The most distinctive residue of this site is a tryptophan, the middle one of three in a row on a helix, with a cysteine directly after them. The target is a type II toxin-antitoxin system VapC family toxin from Synechococcaceae, and the sequence used may be one domain of it.

Target sequence: MKLLLDSHVLLWWWCCPALLSSKVQALLQALDQPVVVSAATLWELSRAVENGELPELAPVVWELPQLVLDEGFAILAIHAQHSLLAGQWHTRGKHPQPDAADRCLLAQAQSEGLSLVSSDLALRGHGVPVIW

The binder is a nanobody, numbered sequentially along its chain, as is the target.

Starting design: QVQLVESGGGLVQAGGSLRLSCGASGTFSDISIVGWYRQASGKQRELVASIFLRGIALYADSVKGRFTISRDNAKNTVYLQMNSLKPEDTAVYYCKARTFTYEGTYQYWGQGTQVTVSS

The two are predicted to dock like this:
Amino acid sequence: MKLLLDSHVLLWWWCCPALLSSKVQALLQALDQPVVVSAATLWELSRAVENGELPELAPVVWELPQLVLDEGFAILAIHAQHSLLAGQWHTRGKHPQPDAADRCLLAQAQSEGLSLVSSDLALRGHGVPVIW
Amino acid sequence: QVQLVESGGGLVQAGGSLRLSCGASGTFSDISIVGWYRQASGKQRELVASIFLRGIALYADSVKGRFTISRDNAKNTVYLQMNSLKPEDTAVYYCKARTFTYEGTYQYWGQGTQVTVSS
């Protein structure tokens, strides 16, 4: 089983691990299973810093990849197939609706055979295992 | 509700040191990030340093190597140790706490403490 973190999971791991479920905390502490962070998450965090939504990370925006690696996580690049699948992701009739970054994570998880780690209800019911 | 109180400001000669404190009323365990900001007269408020609950400390380039942020959870206090102070460090220093919840994020500001560095 290979784990793909939603953006809020990485942020909460750094900032407030108590918000993670006990199951997720144990998975991230043990690292018995590979844990990956999408480049889409790095994009989201970088944008949040630039927009002033998360200014506390501004000093390390360019070191975010190294902070991820220091946790023992890997970084998953976005390939062209991930982007195309995300763009074609069918969400009609599902609520709450996944946003563009969530669709990228769903596409990557499906394409690479990953289990998503997320508390976000919008990611459920899309044929990808969601752990929480 | 979180209330923050800064202390430790004052007048110091260039090259000197000060230690700022940010104490919180209520439980500090709910505070995910504490940041120190400063605002010099006529300038916009800028981030100086921040510290995460897991102890990751981050610094603006202008203070790297001179300032150290630390967190004492037992005392519900965050400190900013400021060494090798320069006149350009003169500003009002504010602490800010950020909390995360499932509904979103909340921010709380202190009242500020004046730091003046004489040449």

The tryptophans are target residues W12, W13 and W14, followed by C15. Around them lie nonpolar residues (L11, L19, L57, P59, V60) and two acids, E56 and E71. In the starting model, binder CDR1 places S32 and I33 near C15. From CDR2, F52 packs against W14, C15 and L57, while R54 forms a salt bridge with E71. From CDR3, K96 and R98 form salt bridges with E56, and F100 and Y102 lie along the helix.

Every structure and every binding result here is computed, not measured. Each trial is compared with the incumbent, the best design so far, which at first is the starting design.

## Trial 1: L to H at position 58, Y to M at position 102

This trial changes L to H at position 58 in CDR2 and Y to M at position 102 in CDR3. The pair is expected to be a much weaker binder, and the incumbent stays. L58 packs against the target's L57, P59 and V60; Y102 packs against W12 and L19 and hydrogen-bonds to the backbone of L19. With both changes the model finds no dependable placement. Histidine is more polar than leucine and may suit that nonpolar patch poorly, but the trial cannot separate the two changes.

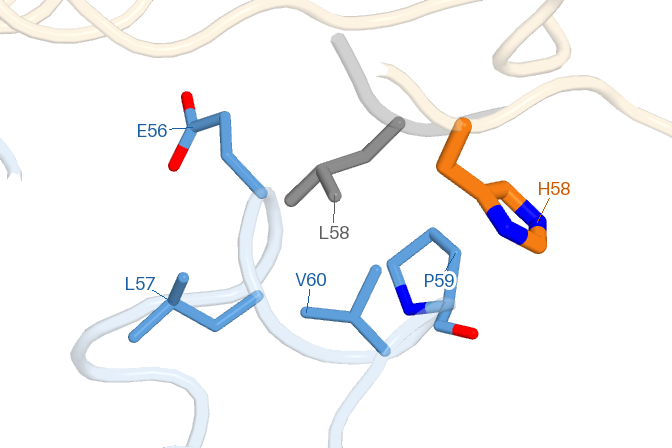
Binder position 58 changed from L (gray) to H (orange), with target residues E56, L57, P59 and V60 in blue. Each close-up shows one of several predicted models, with close polar atoms joined by dashes; the text follows the consensus of the predictions, so the two can differ.

## Trial 2: R to G at position 98, F to Y at position 100

Two neighbours in CDR3 change: R to G at position 98 and F to Y at position 100. The double variant underperforms the incumbent in silico by a wide margin and is dropped. R98 forms a salt bridge with E56, hydrogen-bonds to the backbone of E53 and packs on L54. F100 rests on L11, W12, C15 and C16. No reliable pose remains for the variant. Glycine has no charge to offer E56, a likely contributor, although the effect of tyrosine is not isolated here.

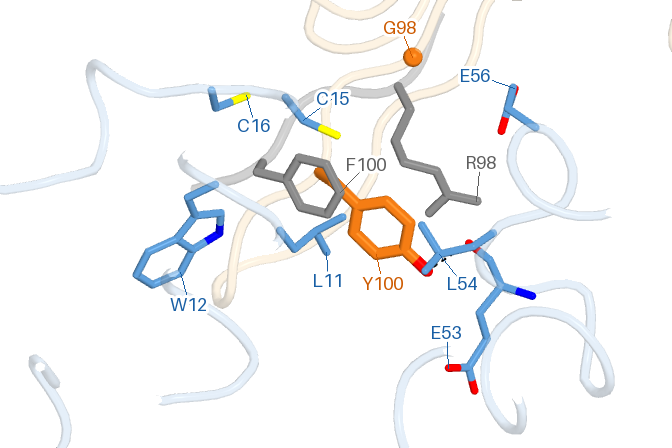
The changes R to G at position 98 and F to Y at position 100, shown with target residues L11, W12, C15, C16, E53, L54 and E56.

## Trial 3: S to Y at position 32

The change is S to Y at position 32, in CDR1. The modelled interaction gets much weaker, so the incumbent is kept. S32 is a small residue packed against the target's C15, and with tyrosine there the model no longer places the binder with confidence. The likely reason is size: tyrosine is far bulkier than serine.

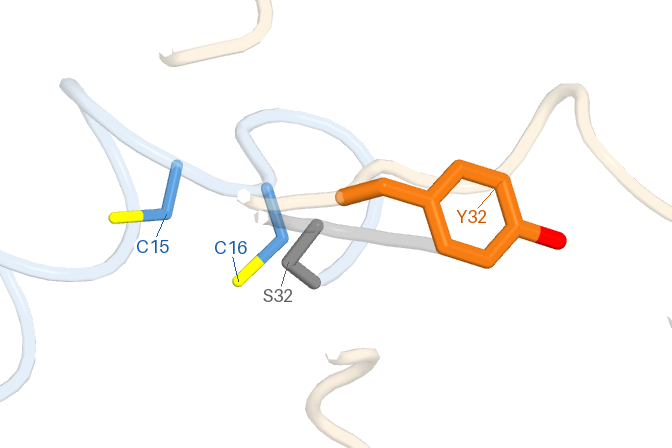
The change S to Y at position 32, next to target residues C15 and C16.

## Trial 4: R to F at position 54

In CDR2, R becomes F at position 54. This variant is expected to be a far weaker binder than the incumbent, which remains in place. R54 packs on W13, W14 and P17 and forms a salt bridge with E71. Phenylalanine could in principle suit the tryptophans, yet no trustworthy pose emerges. It carries no charge, so the loss of the partner for E71 probably matters.

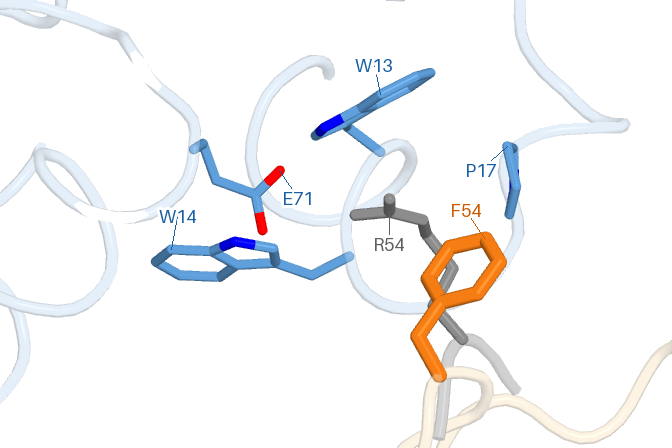
The change R to F at position 54, with target residues W13, W14, P17 and E71.

## Trial 5: Y to W at position 102

Here Y gives way to W at position 102, in CDR3. The variant underperforms the incumbent in silico, clearly but not drastically, and is not carried forward. Both side chains pack on W12 and L19. The hydrogen bond from Y102 to the backbone of L19 is absent with tryptophan. Tryptophan's greater bulk may also count against it; the contacts alone do not settle which matters more.

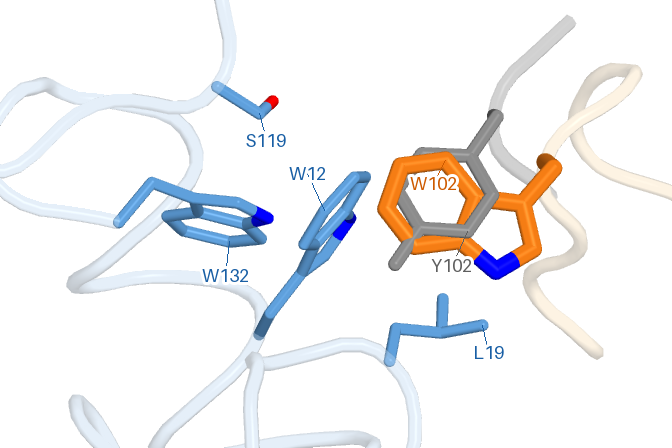
The change Y to W at position 102, with target residues W12, L19, S119 and W132.

## Trial 6: L to F at position 53

The change is L to F at position 53, in CDR2. The modelled interaction is about as strong as before, and the incumbent stays. L53 makes only light contact with W14, C15, C16 and P17, whereas F53 packs properly on C15 and P17. S32 also gains a hydrogen bond to the backbone of C15. These additions bring no predicted benefit, and the contacts do not show why.

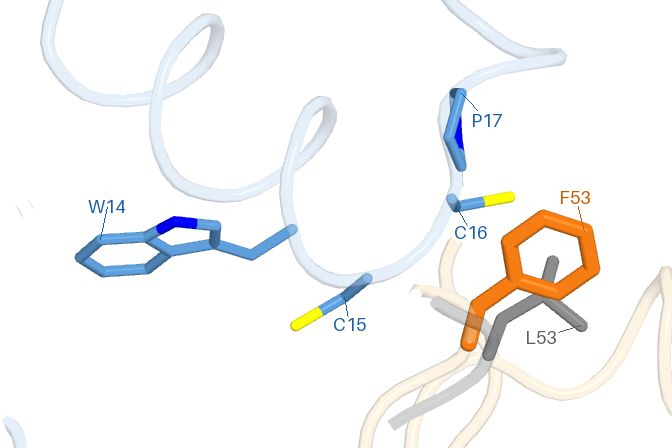
The change L to F at position 53, near target residues W14, C15, C16 and P17.

## Trial 7: F to P at position 52

F is replaced by P at position 52, in CDR2. A much weaker binder is expected, and the incumbent holds. F52 packs on W14, C15 and L57, a largely nonpolar group. The model gives no settled position for the proline variant. Proline is smaller and has no aromatic ring, so it probably cannot replace the packing of phenylalanine.

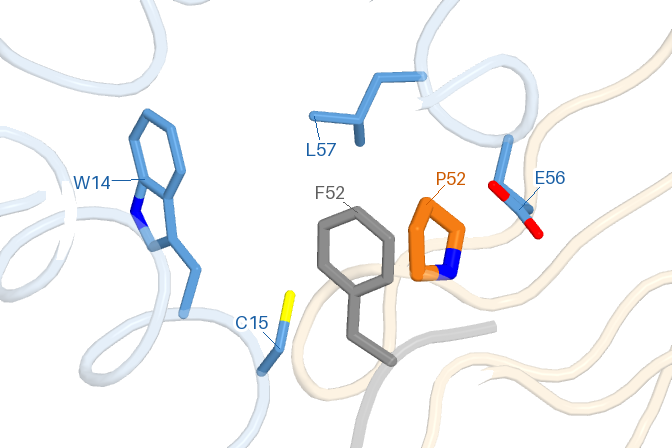
The change F to P at position 52, with target residues W14, C15, E56 and L57.

## Trial 8: I to D at position 33, F to E at position 52

This trial puts an acid at two places: I to D at position 33 in CDR1 and F to E at position 52 in CDR2. The modelled interaction weakens greatly, leaving the incumbent unchanged. I33 packs on C15 and E56, and F52 on W14, C15 and L57. With both acids present, no convincing pose is found. New negative charge close to the target's own E56 is a plausible cause, though the share of each change is unknown.

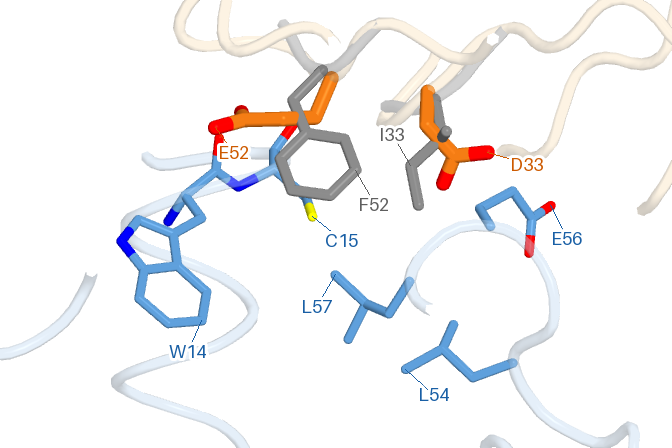
The changes I to D at position 33 and F to E at position 52, laid onto the earlier design's pose, with target residues W14, C15, L54, E56 and L57.

## Trial 9: L to N at position 53

Position 53 in CDR2 changes again, this time from L to N. The variant outperforms the incumbent in silico and becomes the new incumbent, so N53 is carried forward. The light contact made by L53 becomes packing on C15 and P17, while L58 loses its packing on L57. Phenylalanine reaches the same two residues in trial 6 without a predicted gain, so contacts alone do not explain the result. The polarity of asparagine may be what helps.

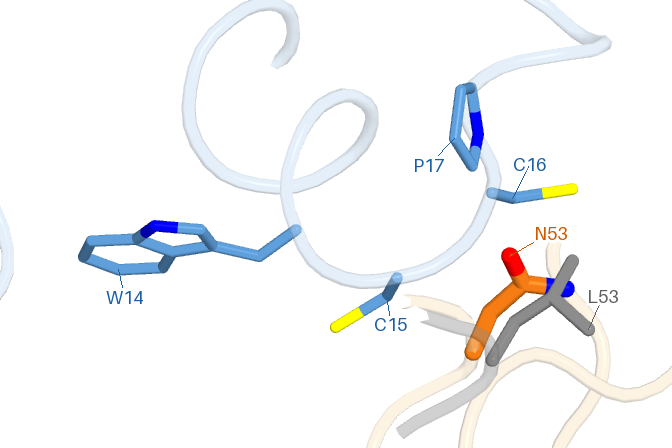
The change L to N at position 53, near target residues W14, C15, C16 and P17.

## Trial 10: F to Y at position 100

F becomes Y at position 100, in CDR3, now without any change at position 98. The variant is expected to be a far weaker binder, and the incumbent with N53 stays. F100 packs on L11, W12, C15 and L54; Y100 keeps all of these but L54. Elsewhere R98 loses its packing on E56, and L58 regains L57. These shifts look small beside the size of the predicted drop, which they do not fully explain.

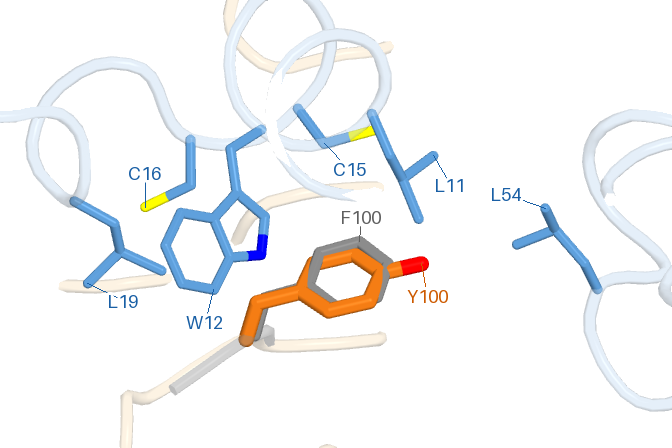
The change F to Y at position 100, with target residues L11, W12, C15, C16, L19 and L54.

## Trial 11: S to R at position 50, Y to W at position 59

Both changes fall in CDR2: S to R at position 50 and Y to W at position 59. Together they underperform the incumbent heavily in silico, and neither is kept. S50 packs on E56 and hydrogen-bonds to its backbone; Y59 only grazes P59. The model cannot place the variant reliably. Arginine's charge might have been expected to suit E56, so its much larger size is the likelier problem, but the two changes are not separated.

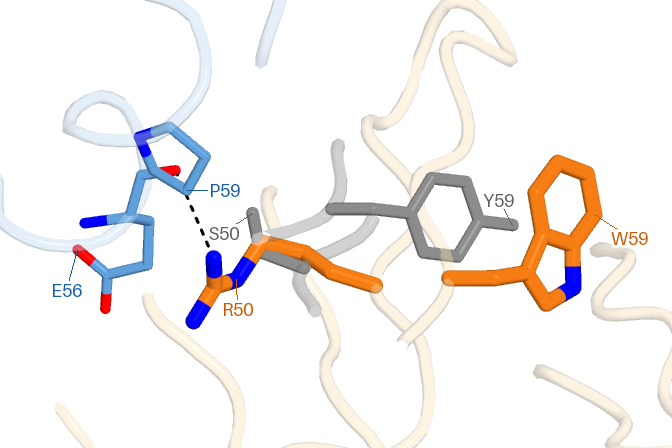
The changes S to R at position 50 and Y to W at position 59, with target residues E56 and P59.

## Trial 12: R to N at position 98

R changes to N at position 98, in CDR3, on its own. The modelled interaction becomes much weaker, and the incumbent is retained. R98 hydrogen-bonds to the backbone of E53, packs on L54 and E56, and forms a salt bridge with E56. With asparagine the pose is no longer dependable. Asparagine is polar but uncharged, so it cannot replace the salt bridge, which is the probable reason.

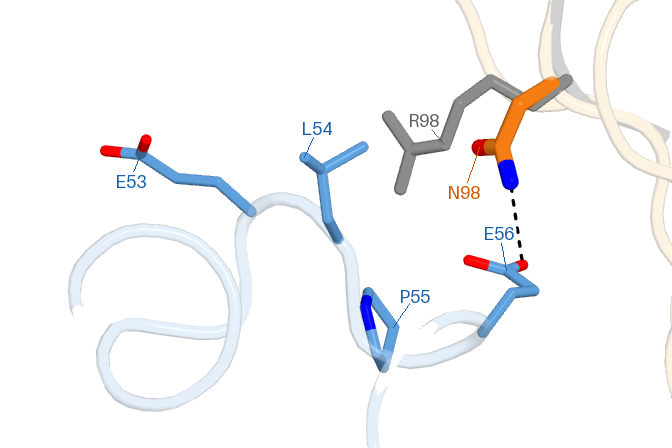
The change R to N at position 98, with target residues E53, L54, P55 and E56.

## Trial 13: S to N at position 32

S changes to N at position 32, in CDR1. A weaker binder is expected, by a clear but not large margin, and the incumbent stays. N32 still packs on C15 and adds C16, while L58 regains L57. More contact does not bring a better prediction here. Asparagine is larger than serine, and as with tyrosine in trial 3, the added size may be unwelcome.

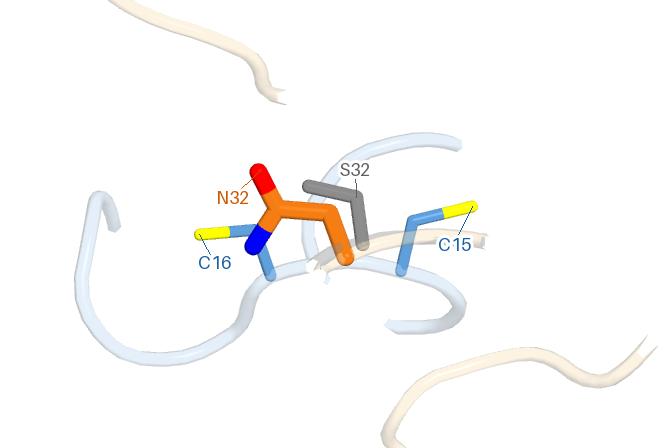
The change S to N at position 32, next to target residues C15 and C16.

## Trial 14: F to E at position 52, F to V at position 100

Two phenylalanines are replaced: F to E at position 52 in CDR2 and F to V at position 100 in CDR3. The pair falls far behind the incumbent in silico and is discarded. F52 packs on W14, C15 and L57, and F100 on L11, W12, C15 and L54. No firm pose survives. Losing two aromatic rings from a largely nonpolar surface probably hurts, but neither change can be blamed alone.

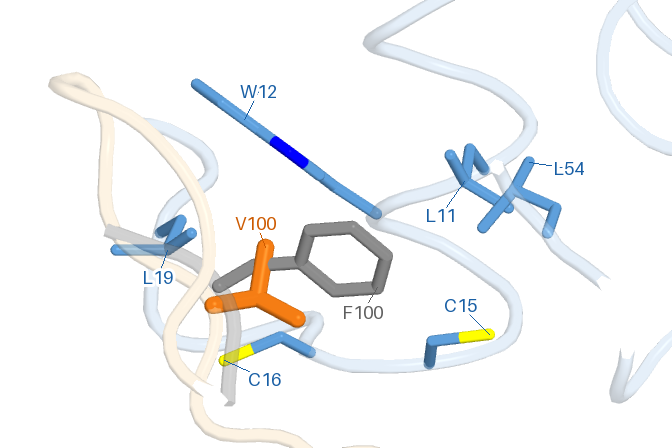
The change F to V at position 100, laid onto the earlier design's pose, with target residues L11, W12, C15, C16, L19 and L54.

## Trial 15: I to L at position 56, L to V at position 58

Two CDR2 residues change: I to L at position 56 and L to V at position 58. The modelled interaction gets stronger, and both changes join N53 in the new incumbent. Position 56 moves its packing from W14 to L67, while V58 keeps P59 and V60. F52 gains E56, and F100 gains C16 but loses W12. N53 no longer packs on P17, nor R98 on L54. Both new residues remain nonpolar, which suits their neighbours, but this mixture of gains and losses does not explain the improvement or divide the credit.

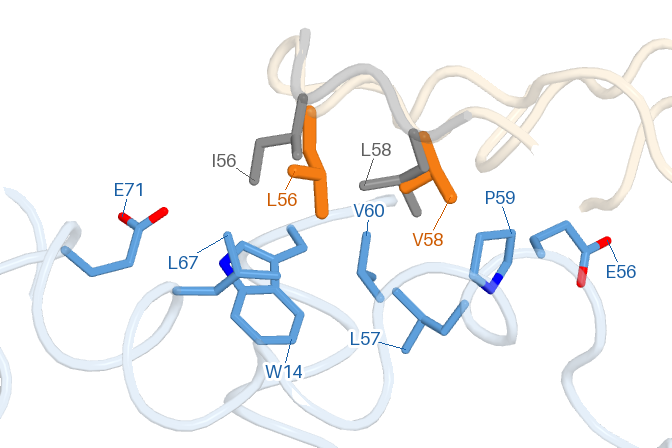
The changes I to L at position 56 and L to V at position 58, with target residues W14, E56, L57, P59, V60, L67 and E71.

## Trial 16: R to K at position 98, Y to H at position 102

In CDR3, R changes to K at position 98 and Y to H at position 102. The predicted strength is about level with the incumbent, which is kept. K98 retains every contact of R98: the salt bridge and packing with E56, and the hydrogen bond to the backbone of E53. H102 still packs on W12 and L19 but loses the hydrogen bond to L19. Lysine's matching positive charge probably helps; whether it also offsets a cost at position 102 is unknown.

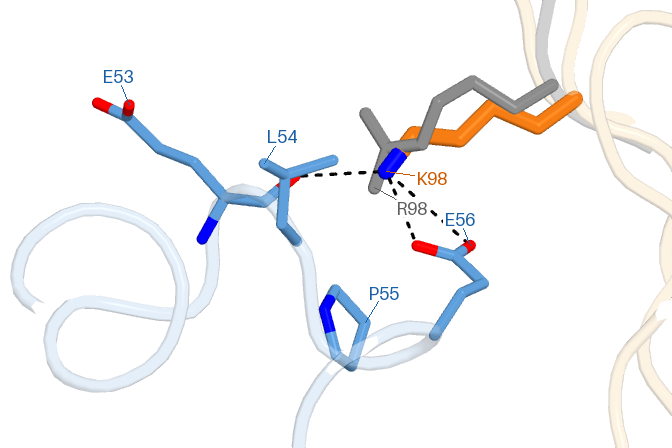
The change R to K at position 98, with target residues E53, L54, P55 and E56.

## Trial 17: F to Y at position 100

F to Y at position 100, in CDR3, is tried once more, now with L56 and V58 present. The variant performs on a par with the incumbent in silico, so nothing is carried forward. Both residues pack on L11, C15 and C16. The unchanged contacts fit the level result. The same change was predicted to be very costly in trial 10, so its effect seems to depend on the surrounding design.

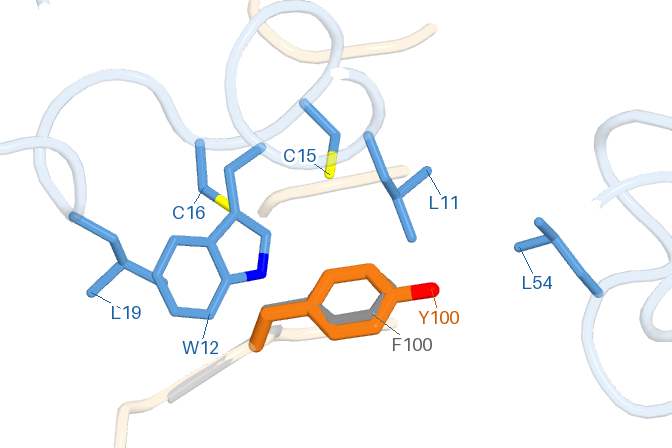
The change F to Y at position 100, with target residues L11, W12, C15, C16, L19 and L54.

## Trial 18: F to L at position 28

F changes to L at position 28, in CDR1. No real difference in binding is predicted, and the incumbent stays. Neither side chain makes a lasting contact with the target, which probably accounts for the small effect.

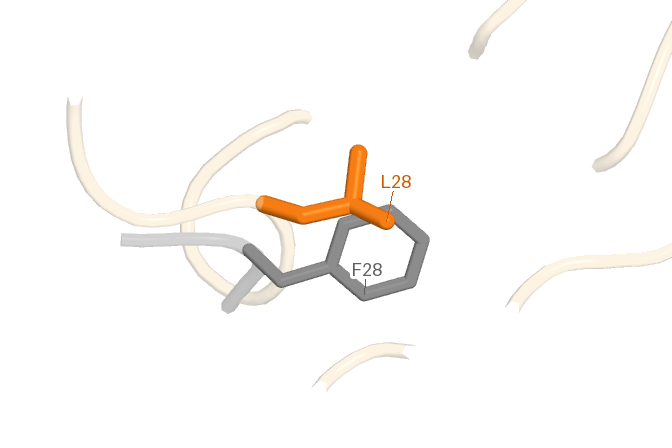
The change F to L at position 28, with no target residue close enough to be drawn.

## The overall best design

The overall best is the incumbent from trial 15. It carries three changes from the start: L to N at position 53, I to L at position 56 and L to V at position 58. It is expected to be a far stronger binder than the starting design, with a confident modelled interface.

Final design: QVQLVESGGGLVQAGGSLRLSCGASGTFSDISIVGWYRQASGKQRELVASIFNRGLAVYADSVKGRFTISRDNAKNTVYLQMNSLKPEDTAVYYCKARTFTYEGTYQYWGQGTQVTVSS

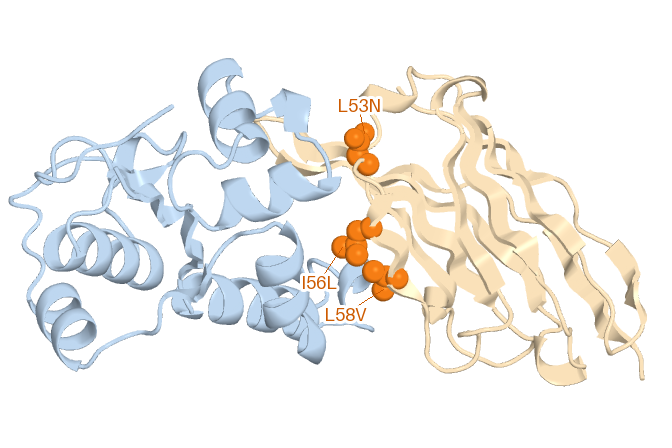
The whole final complex, with the target in pale blue, the binder in pale orange and the side chains that differ from the start as orange spheres.

## What this target wants from a binder

The predictions favor positive charge facing the target's acids. Position 98 needs it beside E56: asparagine alone is costly, while lysine is tolerated alongside H102. Position 54 needs arginine's charge near E71, and phenylalanine does not replace it. K96 also pairs with E56 but is never varied.

Against the helix, position 52 favors phenylalanine, next to W14, C15 and L57. Proline fails there on its own; glutamate fails only in company. Position 100 is best kept aromatic: tyrosine is level in the final design but costly earlier, and valine is untested alone. Tyrosine remains the safe choice at position 102. Tryptophan is predicted to be weaker, while histidine is level only alongside K98.

Position 32 should stay small, since asparagine and tyrosine both weaken the prediction. Position 53 favors asparagine over leucine, with phenylalanine no better than leucine. Positions 56 and 58 do well with nonpolar leucine and valine, though these are tested only as a pair.

The things to avoid are loss of positive charge at 54 or 98 and added bulk at 32. More tentatively, because the changes came in pairs, acids at 33 and 52 and a large residue at 50 also look unwise. Extra contacts are not a reliable guide by themselves: at positions 32 and 53, some variants gain contacts without any predicted gain in binding.